Tuning a nanobody against Hymenobacter MsrA

The target is peptide methionine sulfoxide reductase MsrA from Hymenobacter: MRFVFLAFCQRRVLAGLLLGSLLLPAPLHAQSDRSTAGPAPTDTRGLAVATFGGGCFWSFEEIFEELRGVQAVVAGYSGGKVRNPSYEEVCSATTGHAESVQVYYDPRQLSYQTLLEVFLLGAHDPTTRNRQGPDAGPQYRSVAFYRTPQERQLIEAAIRRVDASHHYSSPVVTQVAAFTAFWPAESYHQGYYRLHPENPYLRHVSQPKVEKFRKAFPDRLKATAVL

The starting nanobody, numbered sequentially rather than by an antibody scheme: EVQLVESGGGVVQPGRSLRLSCAASGFSLDDYVSHWVRQAPGKGLEWIGWINIVDELLYNPSLKSLVTISRDDSTNTLYLQMNSLRAEDTAIYYCARIDPDSESNFFDYWGKGTLVTVSS

Every structure and outcome here is a computed prediction, unverified by measurement.

Step 1. With p.Ser34Met in CDR1, p.Trp50Val in CDR2, and p.Pro100Val and p.Glu103Leu in CDR3, does the binder become less sticky toward the target?

Result: No, it is predicted to be stickier, and becomes the current lead. Trp50 lies against target Arg147 and Phe179 and hydrogen-bonds to the Arg147 backbone, whereas the smaller valine only grazes Arg147. Position 34 has no lasting target contact either way, and Val100 and Leu103 touch lightly. Elsewhere, binder Asp31 gains a salt bridge to target Arg83, while binder Asn52 loses a hydrogen bond. No single replacement can take the credit.

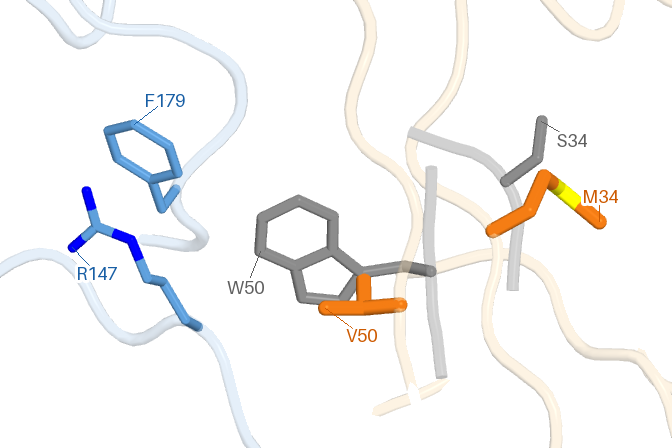
Replacements p.Trp50Val and p.Ser34Met, with old side chains gray, new ones orange, and target Arg147 and Phe179 blue. The close-ups each come from a single predicted structure, whose polar contacts are dashed; the discussion ignores those that don't recur across predictions.

Step 2. Should p.Ile53Leu, in CDR2, be considered a downgrade from the current lead?

Result: Yes, a large predicted downgrade. Isoleucine rests against target Thr180 and Ala181. Leucine keeps Thr180, with a hydrogen bond between backbones, but both it and binder Val54 lose Ala181, and the binder's Asp31 salt bridge disappears. The two side chains are isomers, so branching probably matters here.

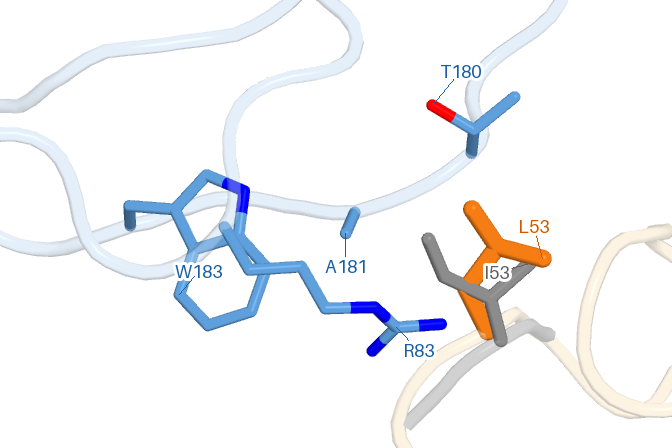
Replacement p.Ile53Leu with target Arg83, Thr180, Ala181 and Trp183.

Step 3. How does p.Ser102Gly, in CDR3, look for binding?

Result: Unremarkable, with predicted binding about the same, so the lead keeps serine. Both residues merely brush target Arg152, suggesting that the serine hydroxyl contributes little.

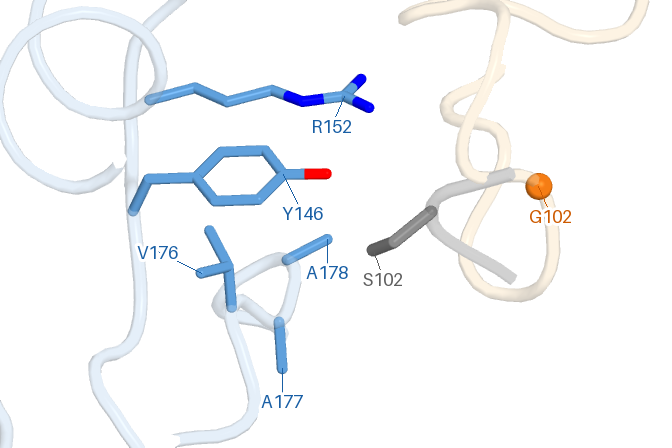
Replacement p.Ser102Gly with target Tyr146, Arg152 and Ala177.

Step 4. Which binds more tightly, the CDR3 variant p.Ile98Met or the current lead?

Result: The variant is predicted to, and becomes the lead. Isoleucine contacts target Ala178, while the longer, flexible methionine also reaches Tyr146. Nearby, binder Val100 settles against target Ala178 and Thr180, and binder Asp101 gains a salt bridge to target Lys81. Methionine suits aromatic neighbors, and its reach may help seat the whole loop.

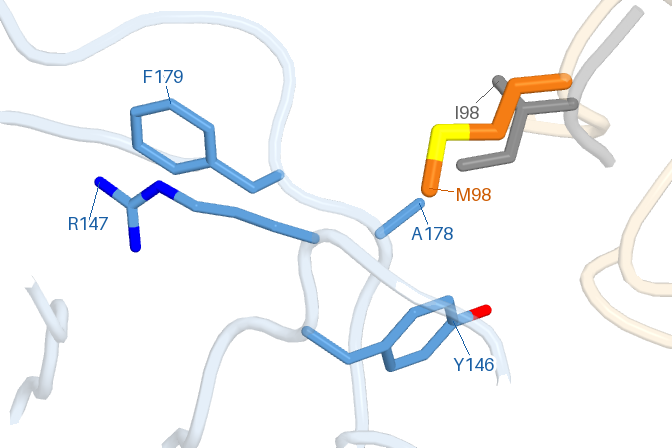
Replacement p.Ile98Met with target Tyr146 and Ala178.

Step 5. Would you expect p.His35Tyr, in CDR1, to help the binder engage the target?

Result: No, it is expected to hinder engagement severely. Histidine only skims target Arg147. The variant cannot be placed reliably on the target, so contacts do not explain the loss.

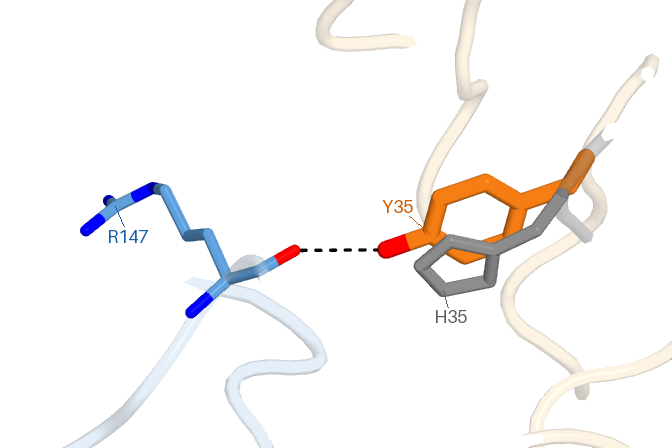
Replacement p.His35Tyr with target Arg147.

Step 6. Is a variant combining p.His35Glu, p.Val54Ile, p.Val100Ile and p.Phe106Leu, across all three CDRs, worse at binding than the current lead?

Result: Yes, far worse in the prediction. In the lead, Val54, Val100 and Phe106 all nestle against the target. The variant has no trustworthy bound arrangement, and the blame cannot be divided among its replacements.

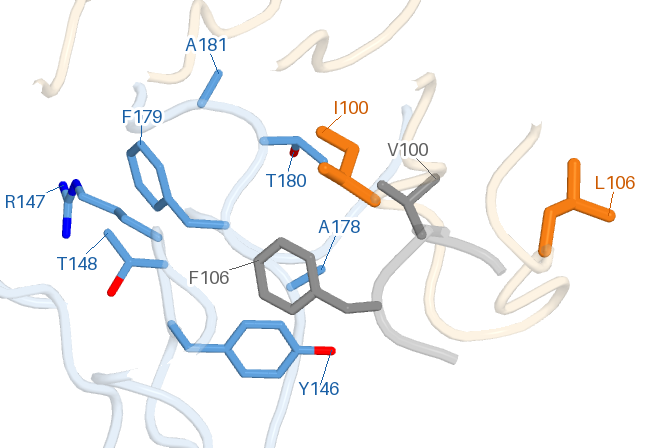
Replacements p.Phe106Leu and p.Val100Ile laid onto the earlier design's pose, with target Tyr146, Thr148, Ala178 and Thr180.

Step 7. With p.Phe106Tyr, in CDR3, does the binder become less sticky?

Result: Yes, it is modelled as much less sticky. Phenylalanine sits against target Tyr146, Thr148, Pro149 and Arg152, where a strand leads through a loop into a helix. Tyrosine adds a hydrogen bond to the Pro149 backbone but loses Thr148. Fitting a hydroxyl here, and stripping away its water, may cost more than the bond repays.

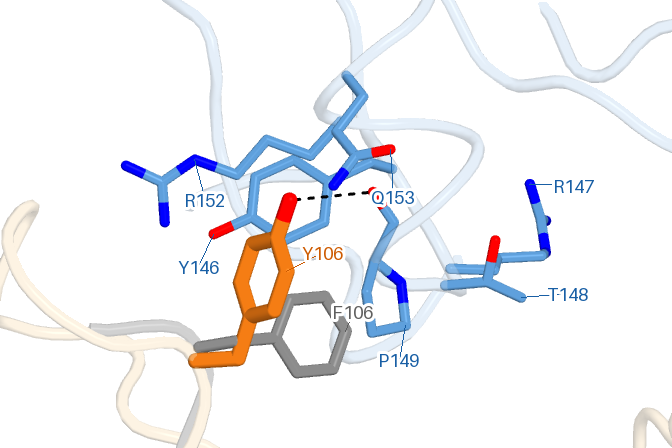
Replacement p.Phe106Tyr with target Tyr146, Thr148, Pro149 and Arg152.

Step 8. Does p.Phe106Ile count as a downgrade from the current lead?

Result: Yes, a steep computed downgrade. Isoleucine retains target Pro149 and Arg152 but gives up Tyr146 and Thr148. Being hydrophobic is apparently not enough, as a short, branched side chain cannot span the same surface as a flat ring.

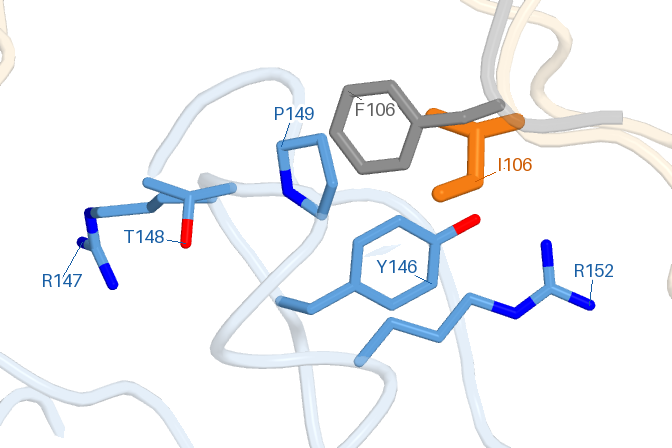
Replacement p.Phe106Ile with target Tyr146, Thr148, Pro149 and Arg152.

Step 9. How does p.Val54Phe, in CDR2, look for binding?

Result: Poor; predicted binding deteriorates sharply. Valine tucks against target Ala181 and Trp183, while the variant finds no dependable placement. The ring may be too bulky for this spot, though there are no new contacts to confirm that.

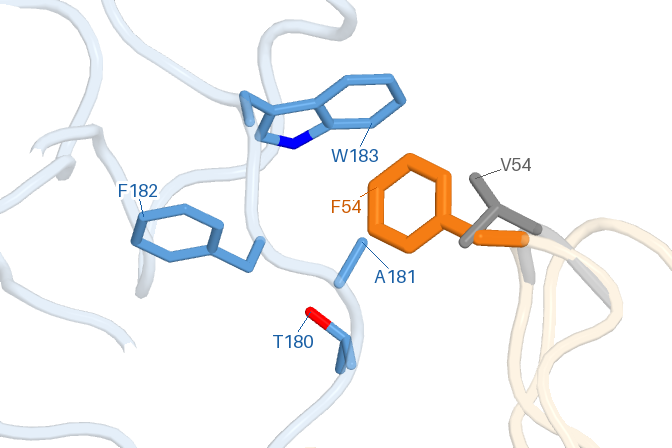
Replacement p.Val54Phe laid onto the earlier design's pose, with target Ala181 and Trp183.

Step 10. Which binds more tightly, the current lead or a variant with p.Val50Trp and p.Val54Ile in CDR2 plus p.Met98Thr and p.Leu103Glu in CDR3?

Result: The lead, by a wide predicted margin. The restored Trp50 regains target Arg147 and Phe179, and Ile54 keeps valine's partners. However, the short, polar Thr98 loses target Tyr146 and scarcely reaches Ala178, and binder Val100 loses its packing. This resembles step 4 in reverse and casts suspicion on Thr98, although its effect is not isolated.

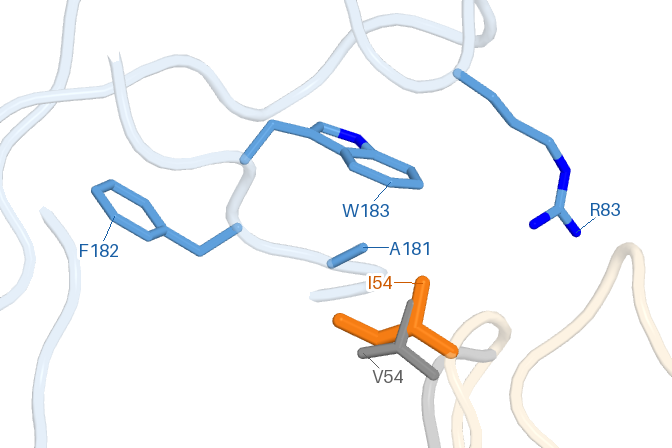
Replacement p.Val54Ile with target Ala181 and Trp183.

Step 11. Would you expect p.Leu58Glu, in CDR2, to help engagement?

Result: No, it is predicted to be a major hindrance. Leucine leans on target Arg147. Glutamate might seem a natural partner for arginine, but it forms no salt bridge and only grazes target Val49. Arginine also offers a hydrocarbon stem, and nonpolar packing is probably what this position needs.

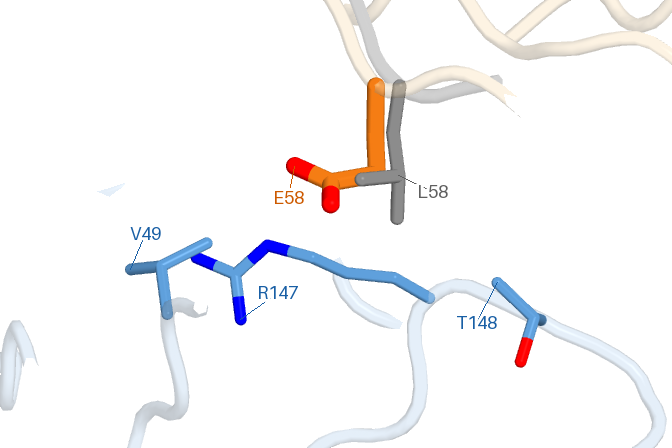
Replacement p.Leu58Glu with target Val49 and Arg147.

Step 12. Is a variant with p.Glu56Lys in CDR2 and p.Leu103Val, p.Ser104Gly and p.Phe106Tyr in CDR3 worse at binding than the current lead?

Result: Yes, computed binding is far worse. In the lead, Glu56 lightly touches target Phe179, Leu103 hydrogen-bonds through its backbone to target Arg152, and Ser104 brushes that arginine. No convincing complex emerges for the variant. Tyr106 is harmful alone in step 7, but the others may contribute.

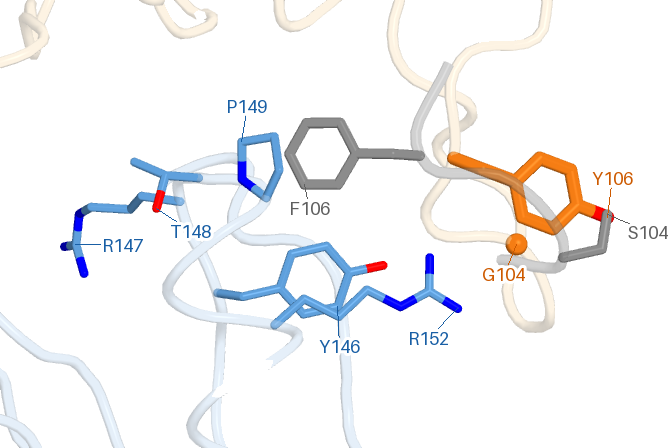
Replacements p.Phe106Tyr and p.Ser104Gly laid onto the earlier design's pose, with target Tyr146, Pro149 and Arg152.

Step 13. With p.Ile53Phe, does the binder become less sticky?

Result: Yes, predicted stickiness falls greatly. Isoleucine fits against target Thr180 and Ala181, whereas phenylalanine leaves the binder's placement uncertain. Together with step 2, this suggests that the target loop selects for shape as well as hydrophobicity.

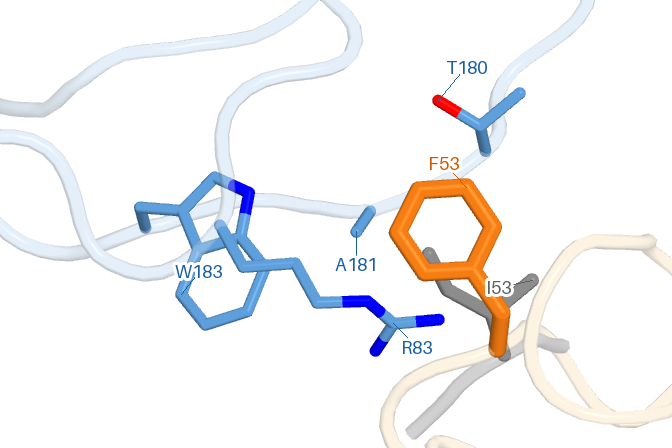
Replacement p.Ile53Phe with target Thr180, Ala181 and Trp183.

Step 14. Should p.Asp101Trp, in CDR3, be considered a downgrade?

Result: Yes, a large one in the model. Aspartate forms a salt bridge with target Lys81. Tryptophan still lies against that lysine but cannot complement its positive charge, so the pairing of charges is likely what counts.

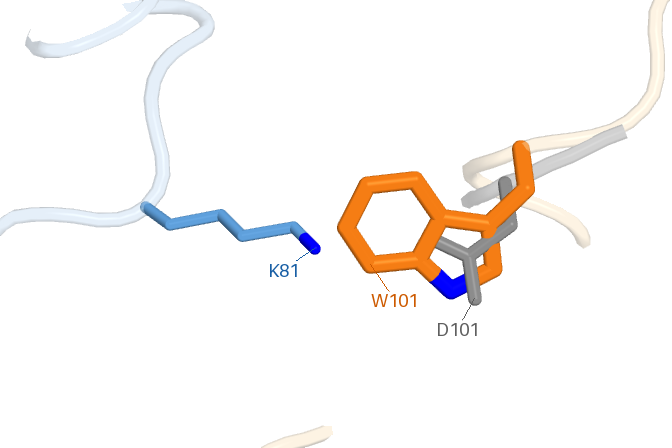
Replacement p.Asp101Trp with target Lys81.

Step 15. How does p.Val100Gln, in CDR3, look for binding?

Result: Promising: predicted binding improves, and this variant becomes the lead. Valine contacts target Ala178 and Thr180, while glutamine keeps only Thr180. Binder Leu103 gains packing against target Ala177, and binder Asp31 loses its salt bridge to target Arg83. The loop may sit more comfortably, but these mixed changes do not clearly explain the gain.

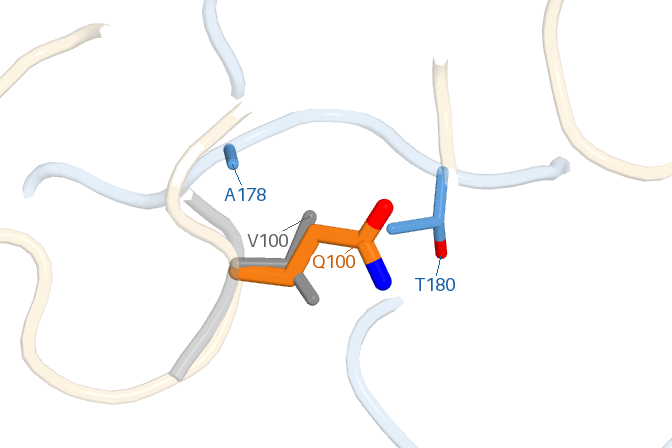
Replacement p.Val100Gln with target Ala178 and Thr180.

Step 16. With Gln100 in place, which binds more tightly, the p.Phe106Tyr variant or the current lead?

Result: The lead is predicted to bind far more tightly. This time tyrosine keeps all of phenylalanine's partners and hydrogen-bonds to the backbone of target Arg147 and Thr148. The contacts alone do not explain the loss, which again suggests a cost to accommodating the hydroxyl.

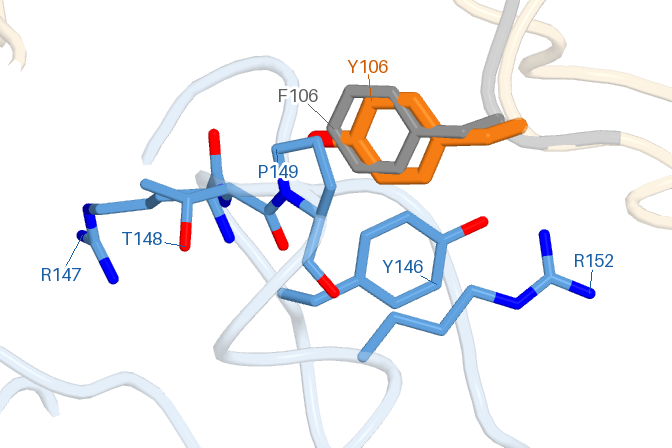
Replacement p.Phe106Tyr with target Tyr146, Arg147, Thr148 and Pro149.

Step 17. Would you expect p.Phe106Trp to help the binder engage the target?

Result: No, modelled engagement suffers badly. Phenylalanine's fit against target Tyr146, Thr148, Pro149 and Arg152 gives way to a complex with no reliable arrangement. Tryptophan's double ring is plausibly too large for this patch.

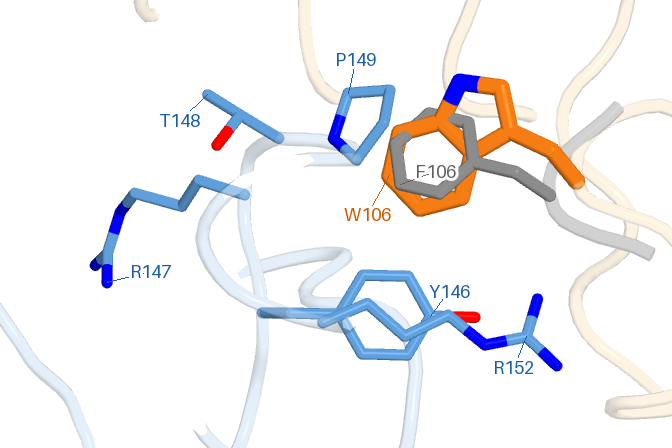
Replacement p.Phe106Trp with target Tyr146, Thr148, Pro149 and Arg152.

The best design overall is the lead from step 15, predicted to bind far better than the start, with a confidently modelled interface. It carries p.Ser34Met, p.Trp50Val, p.Ile98Met, p.Pro100Gln and p.Glu103Leu.

Its sequence is: EVQLVESGGGVVQPGRSLRLSCAASGFSLDDYVMHWVRQAPGKGLEWIGVINIVDELLYNPSLKSLVTISRDDSTNTLYLQMNSLRAEDTAIYYCARMDQDSLSNFFDYWGKGTLVTVSS

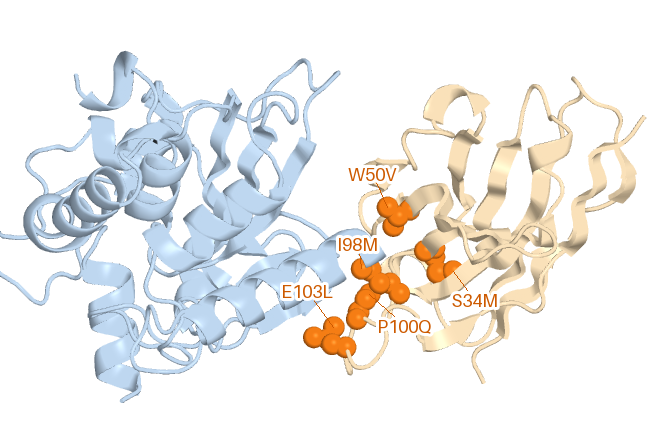
The whole final complex, with the target pale blue, the binder pale orange, and side chains that differ from the start as orange spheres.

The predictions favor closely fitted nonpolar side chains, supported by a charge pair. In the binder's CDR3, that means phenylalanine at 106 against target Tyr146, Thr148, Pro149 and Arg152, methionine at 98 spanning target Tyr146 and Ala178, and aspartate at 101 opposite target Lys81. Glutamine is preferred to valine at 100, beside target Thr180. In CDR2, they favor compact, branched Ile53 and Val54 on the target loop bearing Thr180, Ala181 and Trp183, with Leu58 against target Arg147. Binder Val33 and framework Trp47 add packing, and Asp30, Leu103 and Asn105 add backbone hydrogen bonds, though none of these is tested alone.

The predictions disfavor phenylalanine at binder positions 53 and 54, leucine at 53, tyrosine at 35, glutamate at 58, tryptophan at 101, and every alternative tried at 106. Above all, they advise against trading a well-fitted side chain for extra bulk or an extra hydrogen bond.